A nanobody against a HicB family antitoxin

The target is a type II toxin-antitoxin system HicB family antitoxin.

Target sequence: MVDQYSIRIHIEEVENGQYLATSDEIPGLIAQGRTIEEAMEIAHDVARRLLESYKEHGDPLPDGLRRAKPGIDLDIAVTA

Starting nanobody, numbered sequentially along the chain: QVQLVESGGGSVQAGGSLRLSCAASGSNFIILKIGWYRQAPGKQRELVAAIILGAEPNYADFVKGRFTISRDNAKNTVYLQMNSLKPEDTAVYYCKALILRLGEHFGSGDYWGQGTQVTVSS

Folding the sequences together gives this model.
């Protein structure tokens, strides 16, 4: 069975016009990409890998981690 | 490309100590997690100890109190101090890291070292 979590990501533009993604909810979550979309994709992959690591080690998940809700509303960034 | 190189393995008498090192080389990366796994002949590879960036070290139950993992960020190196060694600790020890790549090759991935043999004689 797969548990699903909601994770808040902060994305900001940094030097070189690239985008840095971070999260206060998962220690070690850092990702960077050339677009907001790429940074989000990489952040999602890093988050998944870190959560798998906690489970593999038998560690408790990070404090404040929230289970995903049945429905969500999102604002998305689009490059045009 | 990122490479992990283990060192510090060898033969020791029961009750002795060894210090393993895992050095990460390359450019444009961040280590998000790094740790040690071991595999004895005929057994499955198992976690020994690991550090996630920004978190306290984690240890397998069988290691408790005998091994200490530490990280030197300036050298991109992680150490495993192994004390009070037992014949049951005989295995190939592997370094594994979750690496965030930066620059033109953005992404994350797991990297393994080649392994270093630890042999503990009774």
């Amino acid at each position: 069975m797969v548990d699903q979590y909601s994770i808040r990501i902060h994305i900001e533009e940094v030097e070189n016009g690239q985008y840095l993604a971070t999260s206060d909810e998962i220690p070690g979550l850092i990702a960077q990409g050339r677009t907001i979309e790429e940074a989000m994709e990489i952040a999602h992959d890093v988050a998944r890998r870190l959560l798998e690591s906690y489970k593999e080690h038998g560690d408790p998940l990070p404090d404040g981690l929230r289970r995903a809700k049945p429905g969500i509303d999102l604002d998305i960034a689009v490059t045009a | 490309q990122v490479q992990l190189v283990e060192s510090g393995g060898g033969s020791v008498q029961a009750g002795g100590s060894l210090r393993l090192s895992c050095a990460a080389s390359g450019s444009n990366f961040i280590i998000l997690k790094i740790g040690w796994y071991r595999q004895a002949p005929g057994k499955q590879r198992e976690l020994v100890a690991a550090i996630i960036l920004g978190a306290e070290p984690n240890y397998a139950d069988f290691v408790k109190g005998r091994f200490t993992i530490s990280r030197d960020n300036a050298k991109n190196t992680v150490y495993l101090q192994m004390n009070s060694l037992k014949p049951e600790d005989t295995a190939v020890y592997y370094c594994k890291a979750l690496i965030l790549r930066l620059g033109e090759h953005f992404g994350s991935g797991d990297y393994w070292g080649q392994g270093t043999q630890v042999t503990v004689s009774s």

All structures and effects described here come from a structural model: they are plausible predictions, but none has been measured.

1. The first mutant combines L32P in CDR1 with D110H in CDR3. The starting binder cannot be placed reliably on the target, so neither old residue has assignable contacts. The predicted verdict on binding is unfavorable. The mutant's position is just as uncertain, and the starting design remains the incumbent.

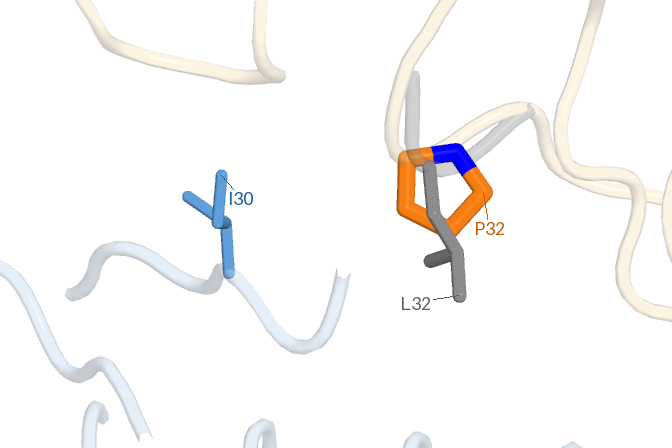
L32P near target Ile30, with the old binder superposed on the new pose; old side chains are gray, new ones orange and target residues blue. Only one of the repeated predictions is pictured each time, with dashes for its possible hydrogen bonds; the description keeps to bonds found in a majority of the models.

2. Two changes are made in CDR3, L100R and F106Y, again at residues without known partners. The predicted outcome is a decline. No dependable complex emerges, so there are no contacts to explain it.

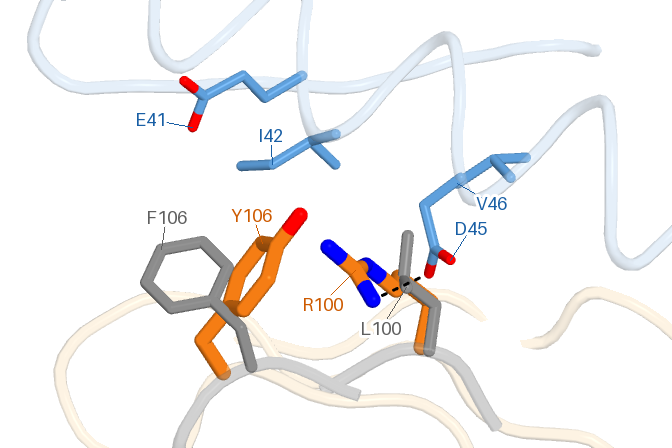
F106Y and L100R near target Glu41, Ile42, Asp45 and Val46, with the old binder superposed.

3. K33S shortens a CDR1 side chain and L98W enlarges one in CDR3, both without defined contacts. The pair is predicted to bind more loosely than the incumbent. The binding mode stays unresolved.

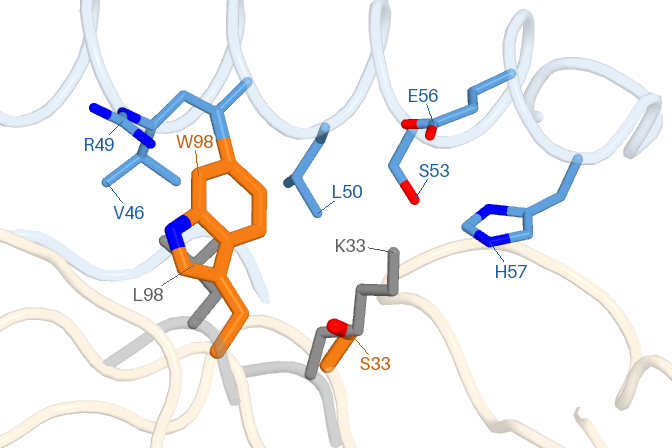
L98W and K33S near target Val46, Arg49, Leu50 and Ser53.

4. G54Q adds a side chain in CDR2, alongside F106Y, in the still unplaced binder. The modelled verdict is unfavorable. Once more the model settles on no orientation and offers no structural reason.

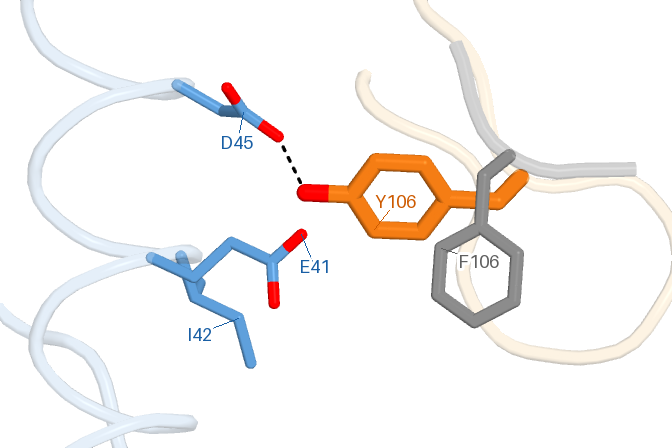
F106Y near target Glu41, Ile42 and Asp45, with the old binder superposed.

5. L100V and S108A trim CDR3 residues whose partners are so far undefined. The predicted outcome is an improvement, and this mutant becomes the incumbent. A credible complex now appears: binder Val100 rests against target Ala31, while binder Ala108 grazes the helix bearing Ile42, Asp45, Val46 and Arg49. Compact, nonpolar side chains may let the loop settle between strand and helix.

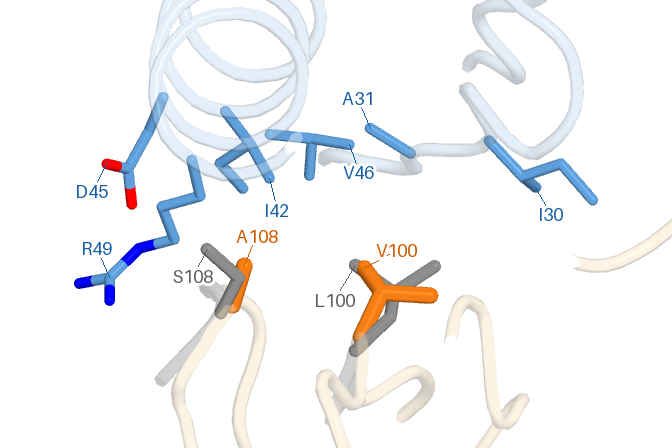
L100V and S108A with target Ile30, Ala31, Ile42, Asp45, Val46 and Arg49.

6. Next come L32N, N58R and D110Y. Binder Leu32 lies against target Ile30 and Val46, Asn58 in CDR2 contacts target Asp59, and Asp110 forms a salt bridge with target Arg49. The mutant is predicted to bind much more tightly and becomes the incumbent. Asn32 keeps the Val46 contact and hydrogen-bonds to the target backbone at Gly28 and Ile30. Arg58 forms a salt bridge with Asp59, and Tyr110 lies against Arg49. Binder Leu53, Val100 and Phe106 also gain contacts with target Ile30, Ile42 and Glu38, respectively. The new polar anchors probably outweigh the lost salt bridge, though credit cannot be divided.

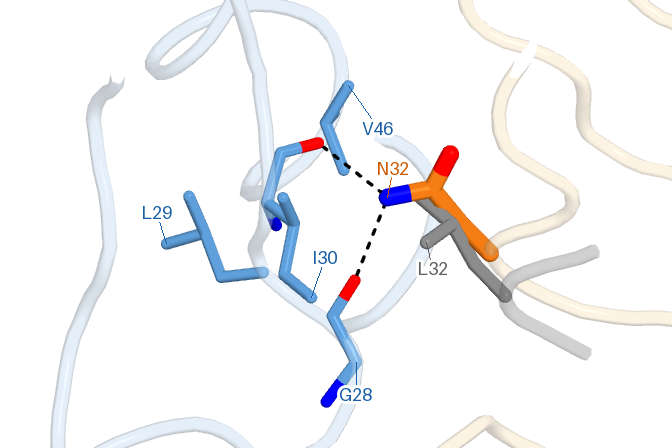
L32N with target Gly28, Leu29, Ile30 and Val46.

7. This mutant carries I30L, F106H and A108L. In CDR1, binder Ile30 meets the target's own Ile30; Phe106 covers target Gln18, Gln32, Gly33, Arg34 and Glu38; and Ala108 skims the helix. The predicted verdict is strongly unfavorable. The complex is no longer well defined. Leucine may be too large for position 108, but the other substitutions could also be responsible.

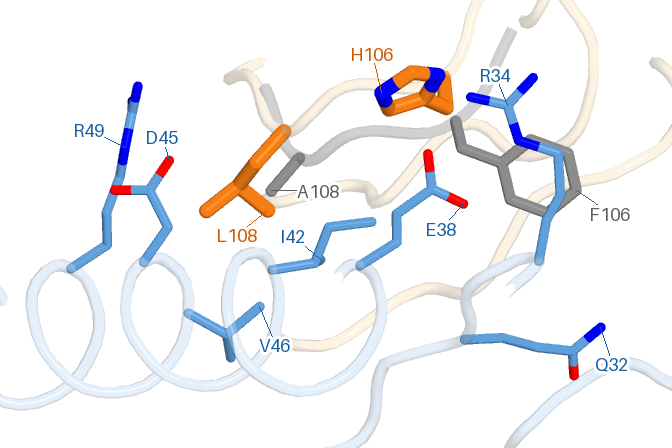
F106H and A108L with target Gln32, Arg34, Glu38, Ile42, Asp45 and Arg49.

8. G54M and A108G alter residues that only brush the target, Gly54 at target Pro27 and Ala108 along the helix. The modelled outcome is a steep decline, with no reliable placement. Such light contacts explain little. Position 54 may need glycine's backbone freedom, or a glycine at 108 may leave CDR3 too mobile.

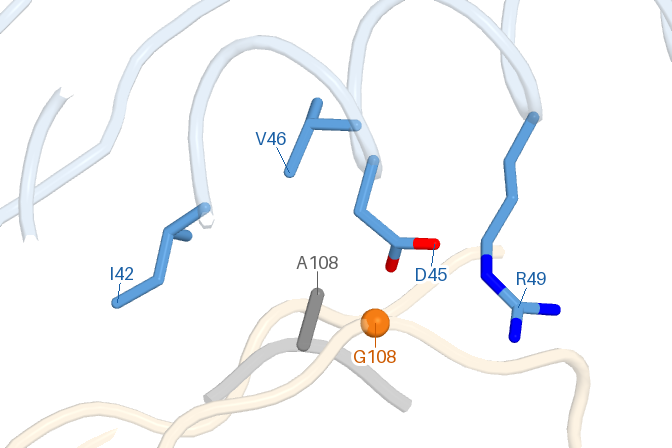
A108G with target Ile42, Asp45, Val46 and Arg49.

9. K33P, L98P and Y110E all change residues facing the target helix. Binder Lys33 hydrogen-bonds to Ser53, Leu98 sits against Arg49 and Leu50, and Tyr110 also contacts Arg49. The mutant is expected to bind far more loosely. Its orientation becomes uncertain, plausibly because the prolines disrupt backbone hydrogen bonding at the bases of CDR1 and CDR3.

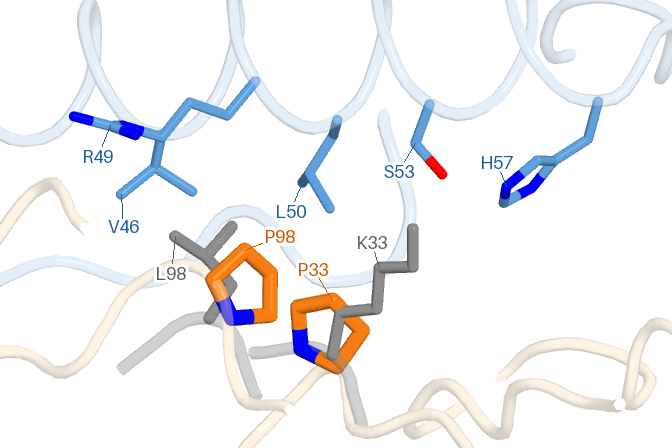
K33P and L98P near target Arg49, Leu50 and Ser53, superposed on the incumbent's pose.

10. R58I and Y110L put aliphatic side chains where the binder has a salt bridge to target Asp59 and a ring against target Arg49. The predicted verdict is strongly unfavorable. The model can no longer place the binder. Isoleucine cannot pair with a carboxylate and leucine offers arginine no flat face, so either loss could matter.

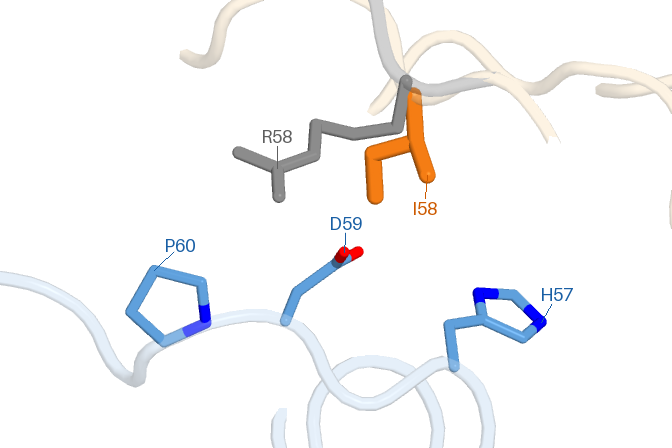
R58I near target His57, Asp59 and Pro60, superposed on the incumbent's pose.

11. Three substitutions are made: G54L, L102Q and F106L. Binder Gly54 is close to target Pro27, Leu102 in CDR3 leans on target Gln32, and Phe106 covers the neighboring patch. The predicted outcome is a sharp decline, and the docking becomes unreliable. Every mutant replacing Gly54 has fared worse, hinting at little tolerance there, although none changes it alone.

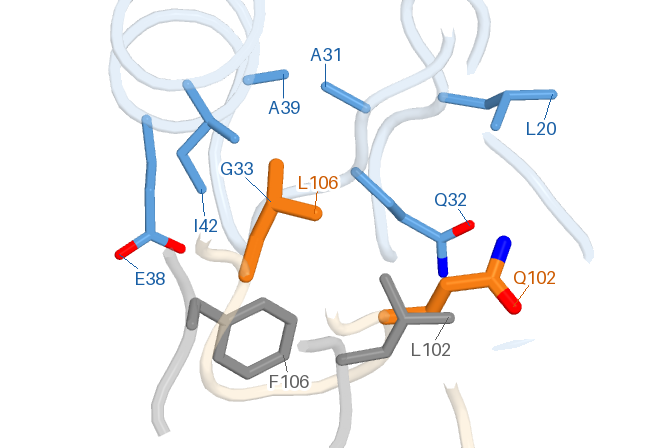
F106L and L102Q near target Gln32, Gly33, Glu38 and Ile42, superposed on the incumbent's pose.

12. L98F and L102V reshape two binder leucines, the first against target Arg49 and Leu50, the second against Gln32. The model predicts a much looser binder, with no trustworthy interface. Both sites stay hydrophobic, which suggests that shape matters at one or both.

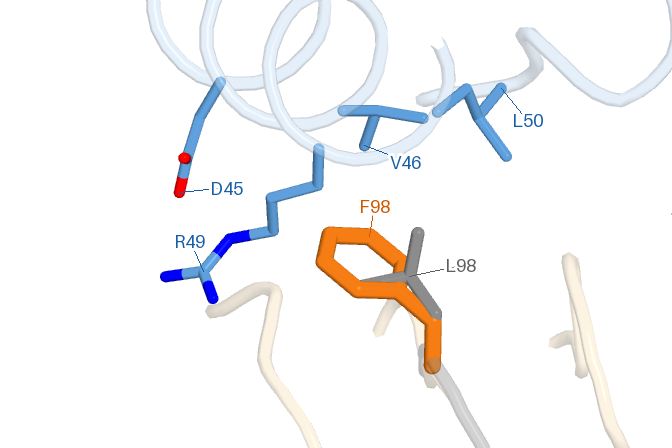
L98F near target Asp45, Val46, Arg49 and Leu50, superposed on the incumbent's pose.

13. I52V is paired with F106Y. In CDR2, Ile52 nestles among target Pro27, Leu50 and Tyr54, while Phe106 spans the surface from target Gln18 to Glu38. The predicted verdict is strongly unfavorable. Val52 reaches only Pro27. Tyr106 keeps Glu38 but leaves the strands for target Ile42 and a hydrogen bond to Glu41. Binder Lys33, Ala108 and Tyr110 also adjust their contacts along the helix. The gains apparently fail to repay the lost hydrophobic packing and strand coverage.

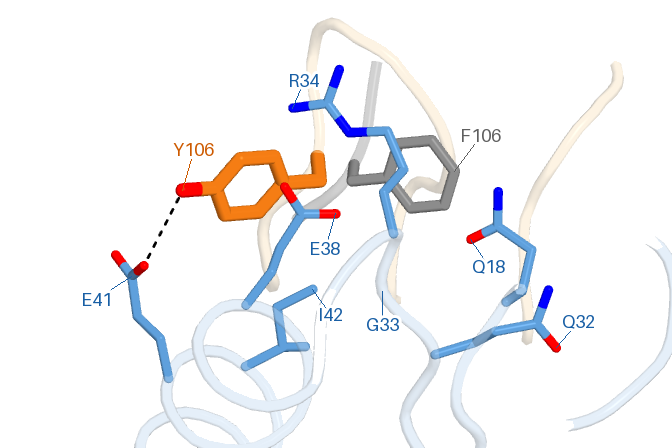
F106Y with target Gln18, Gln32, Arg34, Glu38, Glu41 and Ile42.

14. V100M and G107D are introduced in CDR3, where Val100 contacts target Ile42 and Gly107 just reaches it. The modelled outcome is a decline. Met100 adds target Ala31 and Gln32, but binder Leu102 loses Gln32, and Asp107 gains nothing. Methionine may crowd out its neighbor, or aspartate may sit poorly near the target's acidic helix.

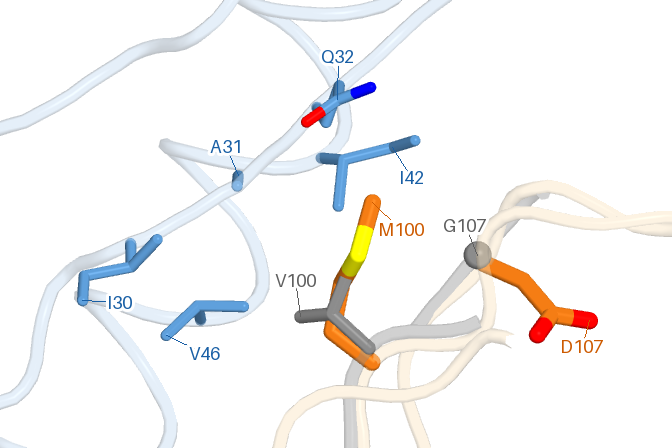
V100M and G107D with target Ala31, Gln32 and Ile42.

15. K33E reverses the charge of the residue bonded to target Ser53, and F106P replaces the ring lying over Gln18, Gln32, Gly33, Arg34 and Glu38. The mutant is predicted to bind more tightly and becomes the incumbent. Glu33 keeps the Ser53 hydrogen bond, and Pro106 retains Gly33, Arg34 and Glu38. The backbones of binder Gly103 and Glu104 now hydrogen-bond to target Gln18 and Arg34, respectively, and binder Arg58 gains a hydrogen bond to His57. Proline may hold the CDR3 tip in a suitable turn, though its effect cannot be separated from that of Glu33.

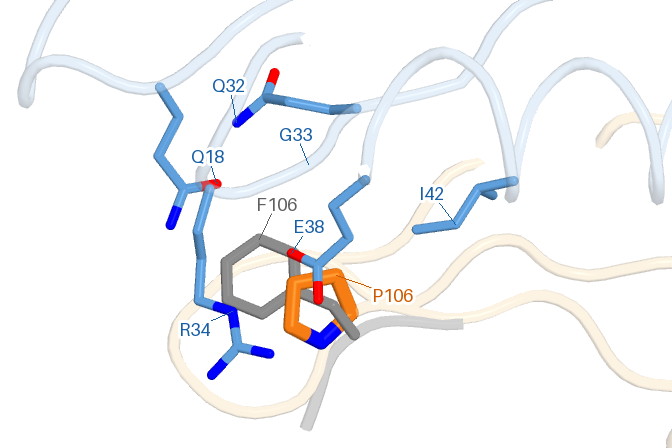
F106P with target Gln18, Gln32, Gly33, Arg34 and Glu38.

16. A55I in CDR2 and G107N in CDR3 enlarge residues in glancing contact with target Pro27 and Ile42, respectively. The predicted verdict is unfavorable. Ile55 presses against target Pro27 and Tyr54, but binder Ile52 loses Pro27, and Asn107 adds nothing. The new isoleucine seems to compete with the old one, and position 107 may simply prefer glycine.

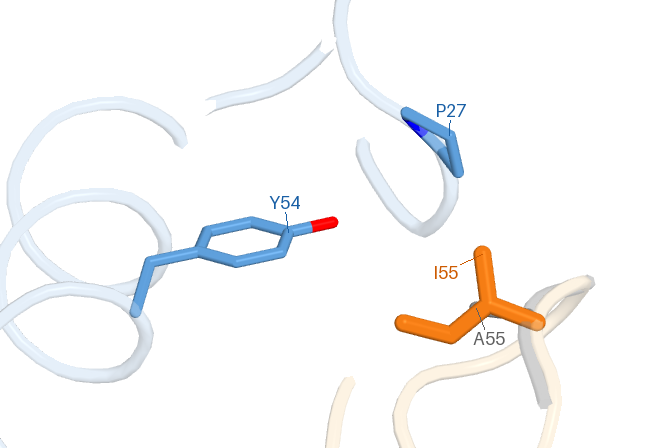
A55I with target Pro27 and Tyr54.

17. R58I is combined with V100W. Binder Arg58 now engages target Ser53, His57 and Asp59, while Val100 fits between target Ala31 and Ile42. The predicted outcome is a severe decline, leaving the binding mode undefined. Isoleucine cannot sustain the polar network, and tryptophan is probably too large for the valine site.

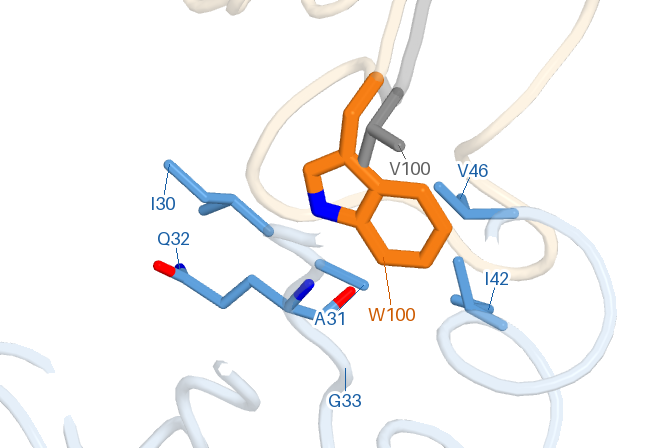
V100W near target Ile30, Ala31, Gln32 and Ile42, superposed on the incumbent's pose.

18. L53S and L98N make two leucines polar. In CDR2, Leu53 contacts target Ile30 and shares a main-chain hydrogen bond with Gly28; Leu98 lies against target Arg49 and Leu50. The mutant is expected to bind far more loosely. The main-chain bond survives and Asn98 keeps Arg49, but these positions lose Ile30 and Leu50, and binder Pro106 slips off target Gly33. Lost hydrophobic burial is the likely cause.

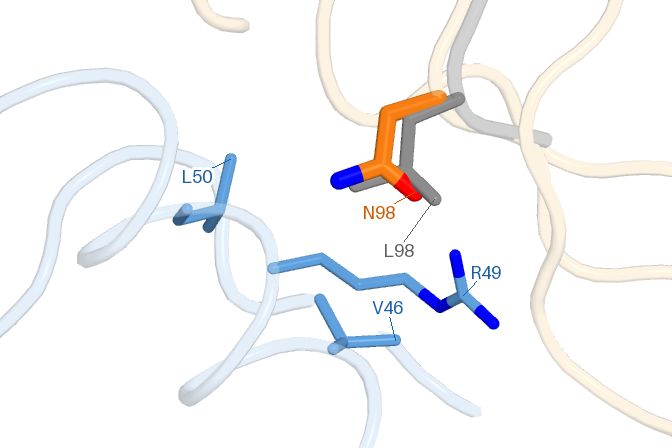
L98N with target Val46, Arg49 and Leu50.

19. R58Y, L98V and Y110W replace the binder's arginine at target Ser53, His57 and Asp59, its leucine at Arg49 and Leu50, and its tyrosine at Arg49. The modelled verdict is strongly unfavorable, with no dependable complex. Tyrosine cannot supply the salt bridge and valine may not reach Leu50, but the individual effects are unresolved.

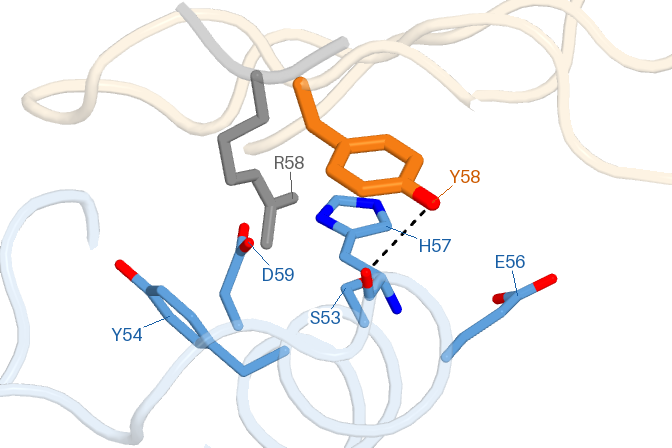
R58Y near target Ser53, His57 and Asp59, superposed on the incumbent's pose.

The best design is mutant 15, which carries L32N, K33E, N58R, L100V, F106P, S108A and D110Y. It is predicted to bind far better than the starting nanobody, although its interface is modelled with only moderate confidence.

Final sequence: QVQLVESGGGSVQAGGSLRLSCAASGSNFIINEIGWYRQAPGKQRELVAAIILGAEPRYADFVKGRFTISRDNAKNTVYLQMNSLKPEDTAVYYCKALIVRLGEHPGAGYYWGQGTQVTVSS

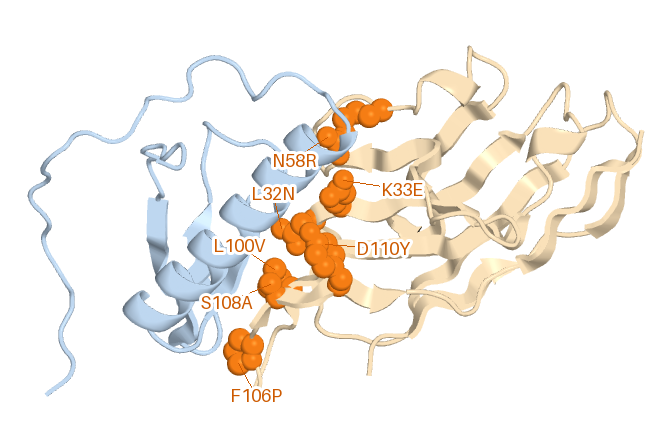
The final complex, with the target in pale blue, the binder in pale orange and side chains that differ from the start as orange spheres.

The predictions favor closely fitted aliphatic side chains at the center of this interface: binder Ile52 against target Pro27, Leu50 and Tyr54; Ile30 and Leu53 against target Ile30; Leu98 against Arg49 and Leu50; Val100 between Ala31 and Ile42; and Leu102 against Gln32.

Around these, they favor well-placed polar groups. Binder Asn32 and the main chain of Leu53 bond to the target backbone around Gly28, Glu33 bonds to Ser53, and Arg58 supplies a positive charge for Asp59 while reaching Ser53 and His57. Framework Tyr37 and Leu47 also meet target His57, and binder Tyr110 lays its ring against Arg49. At the CDR3 tip, Pro106 accompanies backbone hydrogen bonds to target Gln18 and Arg34.

The predictions argue against uncharged replacements for binder Arg58, against resizing the central aliphatic residues or making them polar, and against side chains at Gly54 and Gly107 or departures from alanine at 55 and 108. Since every mutant combines substitutions, these preferences are inferred from combinations, and none is established for a position alone.